Biochemist: The target is a carbohydrate-binding protein from an unclassified Streptomyces, possibly just one domain of it.

Its sequence is: MTRAENFDDYGAISLVDESKASGTAVSATADGAWLKFTDARLITGASTVTARLAGAAGTLQVRPGSPTGRLLGTAHFDGTSSPYSYDTVTAPLTGAAKGVRNVCLVLSKGLRLSTFNLGPVSGG

The starting design, an 89-residue minibinder, is: QARRIRKPRDRDYVTLQGMSPEETARRLAEGPEPAQRHFATRAEAVAFADELEAQAAARRLPVILFVATDYYPDEPEPSYRVLMHPLRR

The two are predicted to dock like this:
């Protein structure tokens, strides 16, 4: 799992505690908050996104290139009752291909993201 | 311009310095632990990522690589990491 705070670039986020004891998570301060992970090498491609989320119900979108790039997939999150209570969601990605250099995650307001993974093509 | 978010020290990554791309790929094939390597320049980080990508591809190693920019308050220049995430069942 990739830690969300290891972004290369960002917009409309803050760093928060993942738990009371330890860890870091990224909190979306507005709808359309985004993280960019650059120079990505998806050696075996990516067909899924898996995200560990807490907080408000909403969505996490995966887009190549920029926060406004074509939509590859959307993970839907039902929310949790506590900012320290995490659930994991998984969504399919379309058009994931070798050669993608930037991966952007676009978050709805109030999501807390601790870690995510871009899963390989089936049977990975 | 921009205010830069200060990143916490990453405790979940094994730091692999002093290894060739080939040695690094072999190490990543042995276990699921995410790894990192620090560089003073982005060019060095990208060059290492290119070579490691080639090694991983030759091995069909399921891994994701990223380059991260790190800002520290007392340094005028950023530093860079190659982040390495093995993908395992």
């Amino acid at each position: 799992m990739t830690r969300a705070e290891n972004f290369d670039d960002y917009g409309a986020i803050s760093l928060v505690d993942e738990s009371k004891a330890s860890g870091t998570a990224v909190s979306a301060t507005a709808d359309g908050a985004w993280l960019k992970f650059t120079d990505a090498r998806l050696i075996t491609g990516a067909s899924t996104v898996t995200a560990r989320l807490a907080g408000a119900a909403g969505t996490l979108q995966v887009r190549p290139g920029s926060p406004t790039g074509r939509l590859l997939g959307t993970a839907h999150f039902d929310g949790t009752s506590s900012p320290y209570s995490y659930d994991t969601v998984t969504a399919p990605l379309t058009g994931a291909a070798k050669g993608v250099r930037n991966v952007c995650l676009v978050l709805s307001k109030g999501l807390r993201l601790s870690t995510f993974n871009l899963g390989p093509v089936s049977g990975g | 311009q921009a205010r830069r978010i200060r990143k916490p020290r990453d405790r979940d990554y094994v730091t692999l310095q002093g290894m060739s791309p080939e040695e690094t790929a072999r190490r990543l094939a042995e276990g699921p632990e995410p790894a990192q390597r620090h560089f003073a320049t982005r060019a060095e980080a990208v060059a290492f990522a290119d070579e490691l990508e080639a090694q991983a591809a030759a091995r069909r190693l399921p891994v994701i690589l990223f380059v991260a920019t790190d800002y520290y308050p007392d340094e005028p220049e950023p530093s860079y990491r190659v982040l390495m995430h093995p993908l395992r069942r």

How does it sit?

Structural biologist: All structures and binding effects here are computed, not measured. The binder's second strand, around Ile64 to Thr69, pairs its backbone with target Thr38 and Arg41. Its second helix makes salt bridges to target Asp8, Asp39, Arg41 and Arg101. Its N-terminal loop and third strand lie against the target's N-terminal stretch.

Biochemist: The first round combines D50P and A68G. Binder Asp50 forms a salt bridge with target Arg41, while binder Ala68 only grazes target Asn6, Phe7 and Asp8. Do they improve binding, or are they a liability?

Structural biologist: They're a predicted liability, so the start remains our working design. Pro50 rests against target Arg41 without the charge pairing, and Gly68 only brushes target Asp8. Proline can disrupt a helix and glycine can loosen a strand, so either could be responsible.

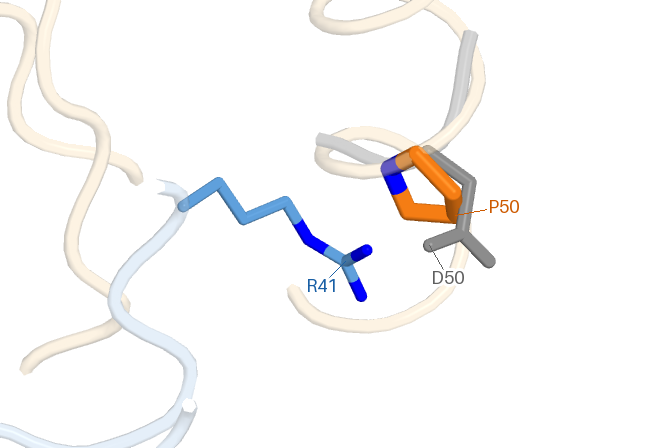
D50P beside target Arg41, with the old side chain gray, the new one orange and target residues blue. Each close-up shows one of several predicted models, with close polar atoms joined by dashes; the text goes by what most predictions agree on, which may be fewer bonds.

Biochemist: Next are K7A and Y13F. Binder Lys7 lies against target Phe7 and hydrogen-bonds to its backbone; binder Tyr13 hydrogen-bonds to target Asn6 and the Arg3 backbone. Is binding increased, decreased or unchanged?

Structural biologist: Decreased, by prediction. Neither new residue holds a steady contact, the binder shifts, and its Asp12 loses a salt bridge to target Arg3. Both substitutions remove hydrogen-bonding groups, which probably help position this loop.

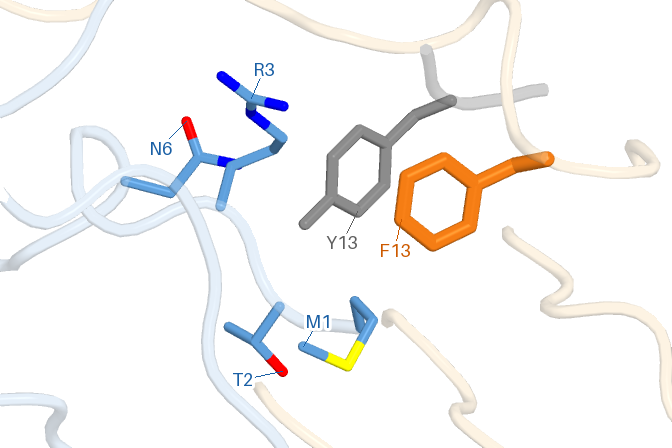
Y13F with target Met1, Thr2, Arg3 and Asn6.

Biochemist: Is binding enhanced by K7E alone, which reverses the charge of that lysine against target Phe7?

Structural biologist: No, it's predicted to be greatly diminished, and no reliable bound arrangement emerges. Glutamate cannot donate the lysine's hydrogen bond, and nearby target Glu5 may repel it.

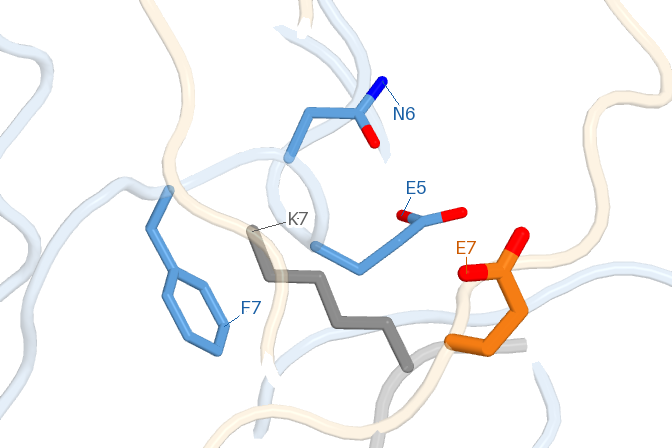
K7E, overlaid on the earlier design's pose, with target Glu5, Asn6 and Phe7.

Biochemist: Now A56F with V67L. Binder Ala56 just reaches target Ile43; binder Val67 pairs its backbone with target Thr38 and leans on Asp39. Does the variant gain or lose affinity?

Structural biologist: It loses predicted affinity, and its placement is uncertain. Phenylalanine may be too bulky there, or leucine may suit the strand less than valine does.

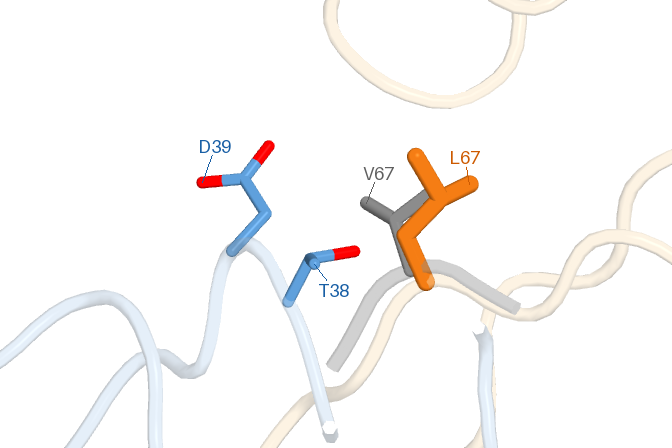
V67L with target Thr38 and Asp39.

Biochemist: K7R keeps the positive charge where binder Lys7 meets the backbone of target Phe7. Should we expect an improvement?

Structural biologist: No, expect a steep decline, with no dependable model of the complex. Charge alone evidently isn't enough. Since alanine, glutamate and arginine all appear in poorer variants, lysine's particular reach and compact tip may matter.

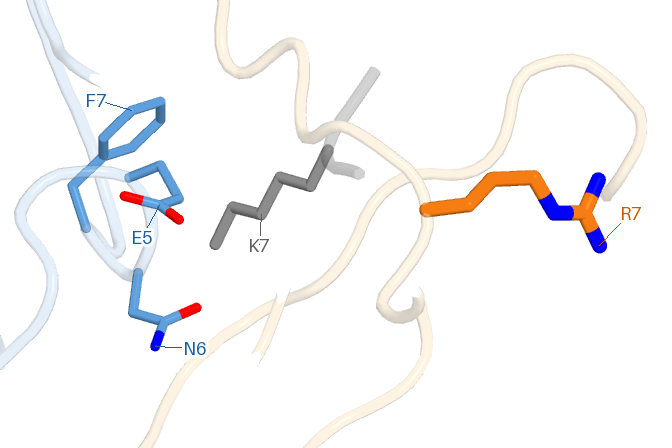
K7R, overlaid on the earlier design's pose, with target Glu5, Asn6 and Phe7.

Biochemist: Y13H changes the binder tyrosine that bonds to target Arg3 and Asn6, and A56K the alanine near target Ile43. Improvement or liability?

Structural biologist: A serious liability in the predictions, which cannot place the binder convincingly. Histidine may fall short of the tyrosine's partners, and lysine brings bulk and charge beside a hydrophobic residue, but their effects can't be separated.

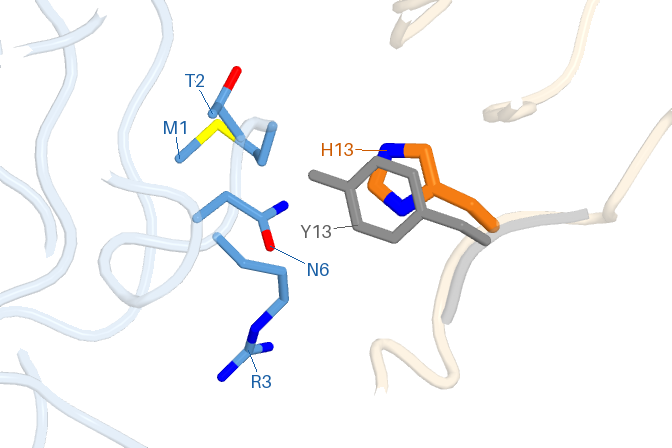
Y13H with target Met1, Thr2, Arg3 and Asn6.

Biochemist: How would you classify D12G with P34L? Binder Asp12 forms a salt bridge with target Arg3, and binder Pro34 has no lasting target contact.

Structural biologist: Computed binding is decreased. Gly12 no longer engages the target, and Leu34 only skims target Met1. The missing salt bridge is a plausible cause, though both substitutions could also loosen their loops.

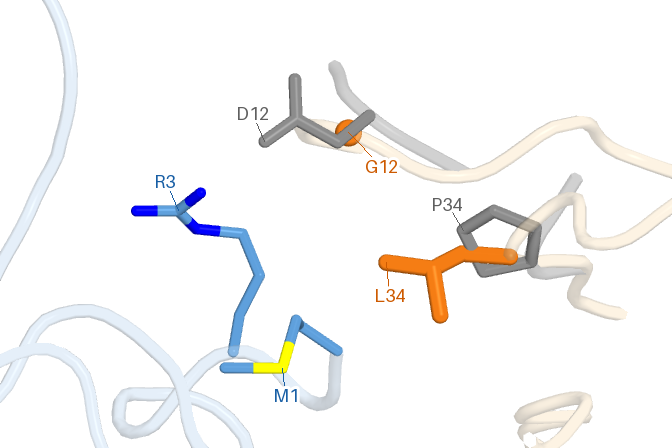
D12G and P34L with target Met1 and Arg3.

Biochemist: Binder Arg4 lightly touches target Asp9 and Tyr10. Binder Arg42 pairs with target Asp8 and Asp39 and hydrogen-bonds to Thr38. Do R4V and R42K enhance binding?

Structural biologist: No, predicted binding is diminished, and the docking is unreliable. Lysine may not span several partners as arginine's broad tip can, while valine removes a positive charge near an acidic patch.

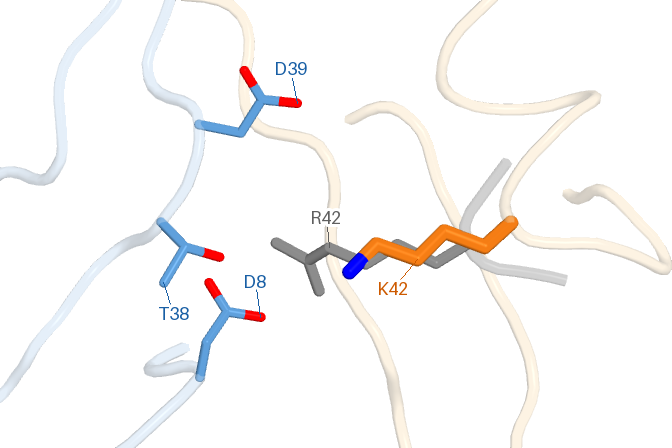
R42K with target Asp8, Thr38 and Asp39.

Biochemist: Then P62L and F66T. Binder Pro62 sits at the edge of target Thr44, and binder Phe66 nestles against target Thr2, Phe37 and Ala40. Is affinity gained or lost?

Structural biologist: Lost heavily, according to the model, which finds no trustworthy complex. Threonine probably cannot fill the largely hydrophobic space the ring occupies, although replacing the proline may contribute.

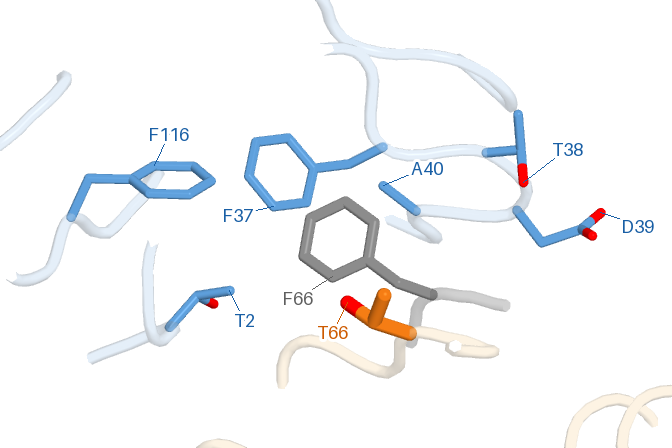
F66T with target Thr2, Phe37, Thr38, Asp39, Ala40 and Phe116.

Biochemist: Binder Leu65 pairs its backbone with target Arg41 and contacts Ile43, while binder Thr69 hydrogen-bonds to target Asp8. With L65K and T69K, should the binder improve?

Structural biologist: No, a large decline is expected, again without a settled position. Lys65 would put a positive charge near target Arg41 and Arg101, which may be unfavorable, and Lys69 gives up threonine's hydroxyl.

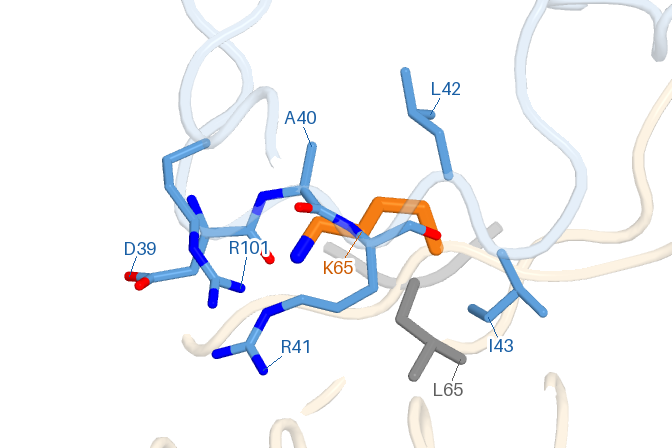
L65K, overlaid on the earlier design's pose, with target Asp39, Ala40, Arg41, Leu42, Ile43 and Arg101.

Biochemist: A56I and F66M revisit the binder alanine near target Ile43 and the ring against target Thr2, Phe37 and Ala40. Do they help or hinder?

Structural biologist: They're predicted to hinder. Ile56 now presses on target Ile43 and Met66 keeps those three neighbors, but binder Arg42 loses target Asp8 and Thr38. Extra bulk at 56 may displace the helix, or methionine may fit less snugly than a ring.

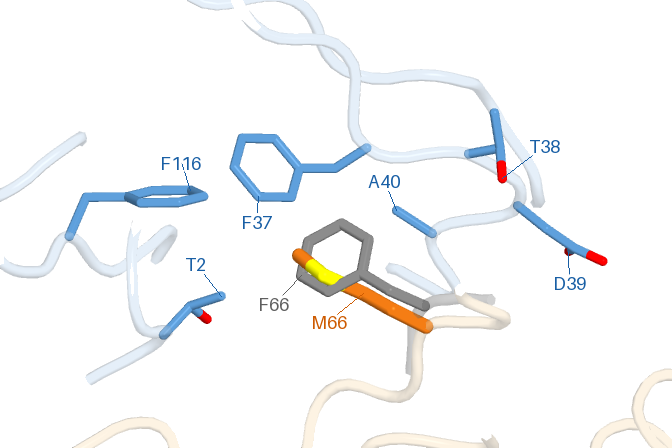
F66M with target Thr2, Phe37, Thr38, Asp39, Ala40 and Phe116.

Biochemist: Binder His85 lies against target Thr2 and hydrogen-bonds to the Met1 backbone. With H85D, is binding increased, decreased or unchanged?

Structural biologist: Greatly increased in the prediction, and this becomes the working design. Asp85 contacts both target residues and hydrogen-bonds to Thr2. Binder Val63 also gains backbone pairing with target Ile43. A short hydrogen-bond acceptor seems to suit the target's N-terminus, perhaps letting the neighboring strand seat better.

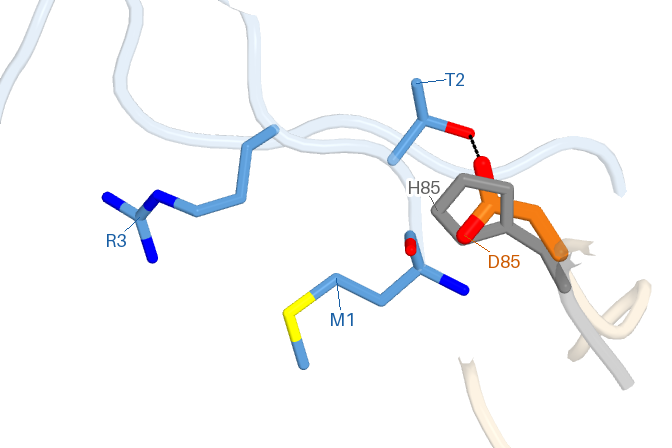
H85D with target Met1, Thr2 and Arg3.

Biochemist: On that background come A57R and A68V. Binder Ala57 hardly reaches target Ile43, and binder Ala68 still only grazes target Asn6, Phe7 and Asp8. Is binding enhanced?

Structural biologist: Yes, modelled binding is enhanced, and both join the working design. Arg57 lies along target Ile43 and hydrogen-bonds to its backbone, while Val68 rests on target Asn6. Binder Asp85 gains bonds to the target Met1 and Thr2 backbone, though binder Arg3 and Ile5 lose their backbone bonds to target Tyr10. Both new side chains seem to close gaps, but neither can be credited alone.

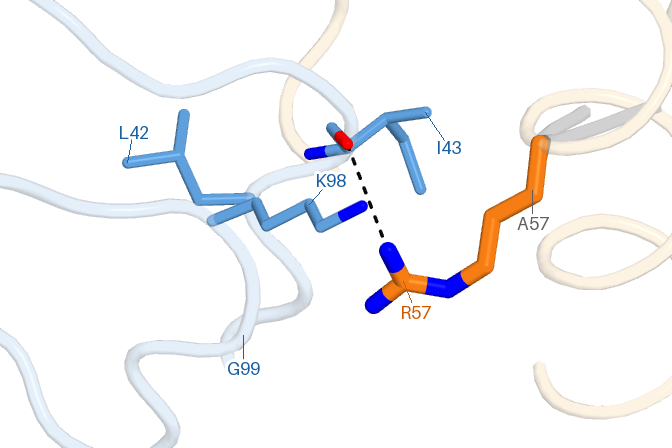
A57R with target Leu42, Ile43, Lys98 and Gly99.

Biochemist: Binder Ala56 now sits directly against target Ile43. Does A56L gain or lose affinity relative to the working design?

Structural biologist: It loses a great deal of predicted affinity. Leu56 still meets target Ile43, but binder Val63 loses its packing there and binder Ile64 leaves target Ala40. Crowding is the likely reason, consistent with the poorer variants carrying phenylalanine, lysine or isoleucine here.

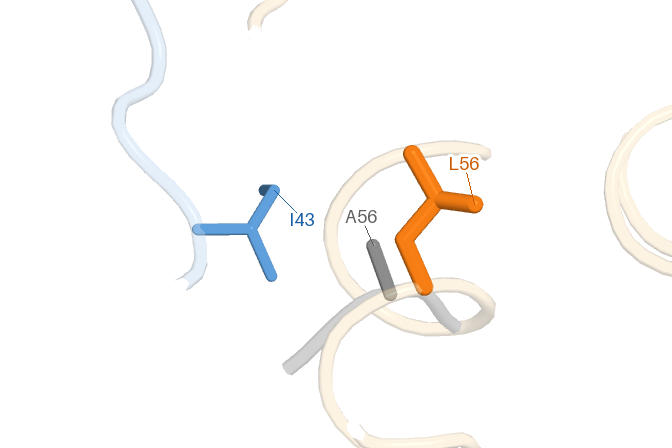
A56L with target Ile43.

Biochemist: Binder Asp10 now forms a salt bridge with target Arg3, though it is near the like-charged Glu5. Binder Thr69 bonds to target Asp8 through its backbone. Should D10M with T69K improve things?

Structural biologist: No, expect a decline. Met10 lies against target Glu5 and Asn6, and Lys69 keeps the backbone bond without forming a salt bridge. Binder Val63 also unpairs from target Ile43. Losing the attraction to target Arg3 may outweigh any relief of repulsion, though the lysine could share the blame.

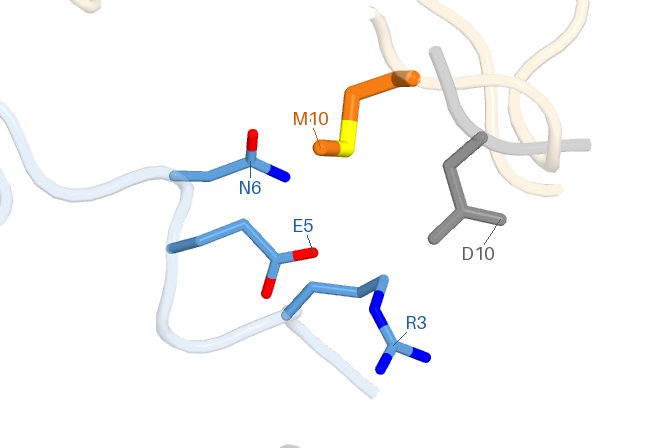
D10M with target Arg3, Glu5 and Asn6.

Biochemist: What about T69K with D70I? Binder Thr69 has that backbone bond to target Asp8, and binder Asp70 just brushes target Asn6. Improvement or liability?

Structural biologist: A computed liability. Both new residues merely skim target Asn6, and the Asp8 bond disappears. Binder Tyr13 also loses its hydrogen bond to target Asn6. This end of the strand may be disturbed. Every variant with Lys69 fares worse, but it never appears alone.

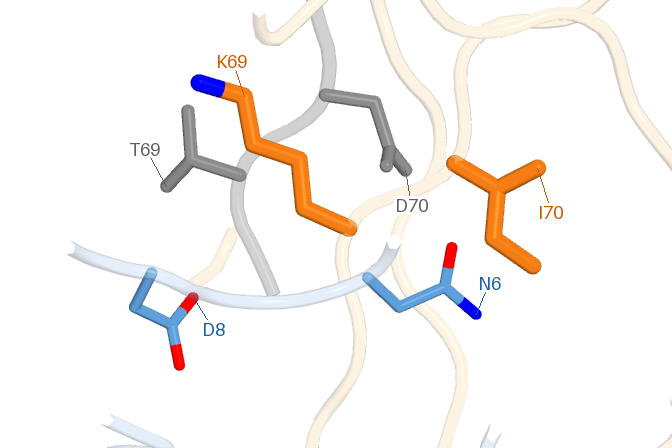
T69K and D70I with target Asn6 and Asp8.

Biochemist: Which design comes out best overall?

Structural biologist: The one carrying H85D, A57R and A68V. It is predicted to bind far better than the start, with a confidently modelled interface.

Its sequence is: QARRIRKPRDRDYVTLQGMSPEETARRLAEGPEPAQRHFATRAEAVAFADELEAQARARRLPVILFVVTDYYPDEPEPSYRVLMDPLRR

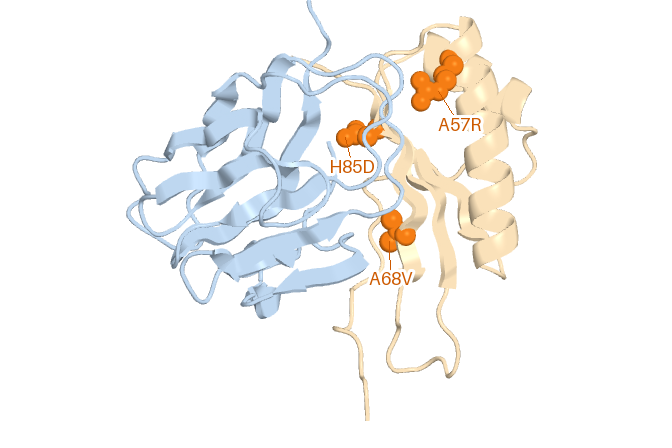
The whole final complex, with the target pale blue, the binder pale orange and the side chains that differ from the start as orange spheres.

Biochemist: So what does this target want from a binder?

Structural biologist: The predictions favor a strand whose backbone pairs with target Arg41 and Ile43, carrying hydrophobic Val63, Ile64, Leu65 and Phe66, with binder Leu87 covering target Leu42 and Leu118 nearby. At the target's N-terminus they favor a short acceptor, binder Asp85, the clearest single gain. Binder Asp10 and Asp12 complement target Arg3, binder Tyr13 bonds to target Arg3 and Asn6, and binder Asp50 and Glu53 complement target Arg41. Binder Arg57 and Val68 are favored as a pair.

They disfavor enlarging binder Ala56 or replacing Lys7, even with arginine. Less certainly, since those substitutions come in pairs, they argue against removing the interface acids, changing Tyr13 or Phe66, or putting lysine at binder positions 65 or 69.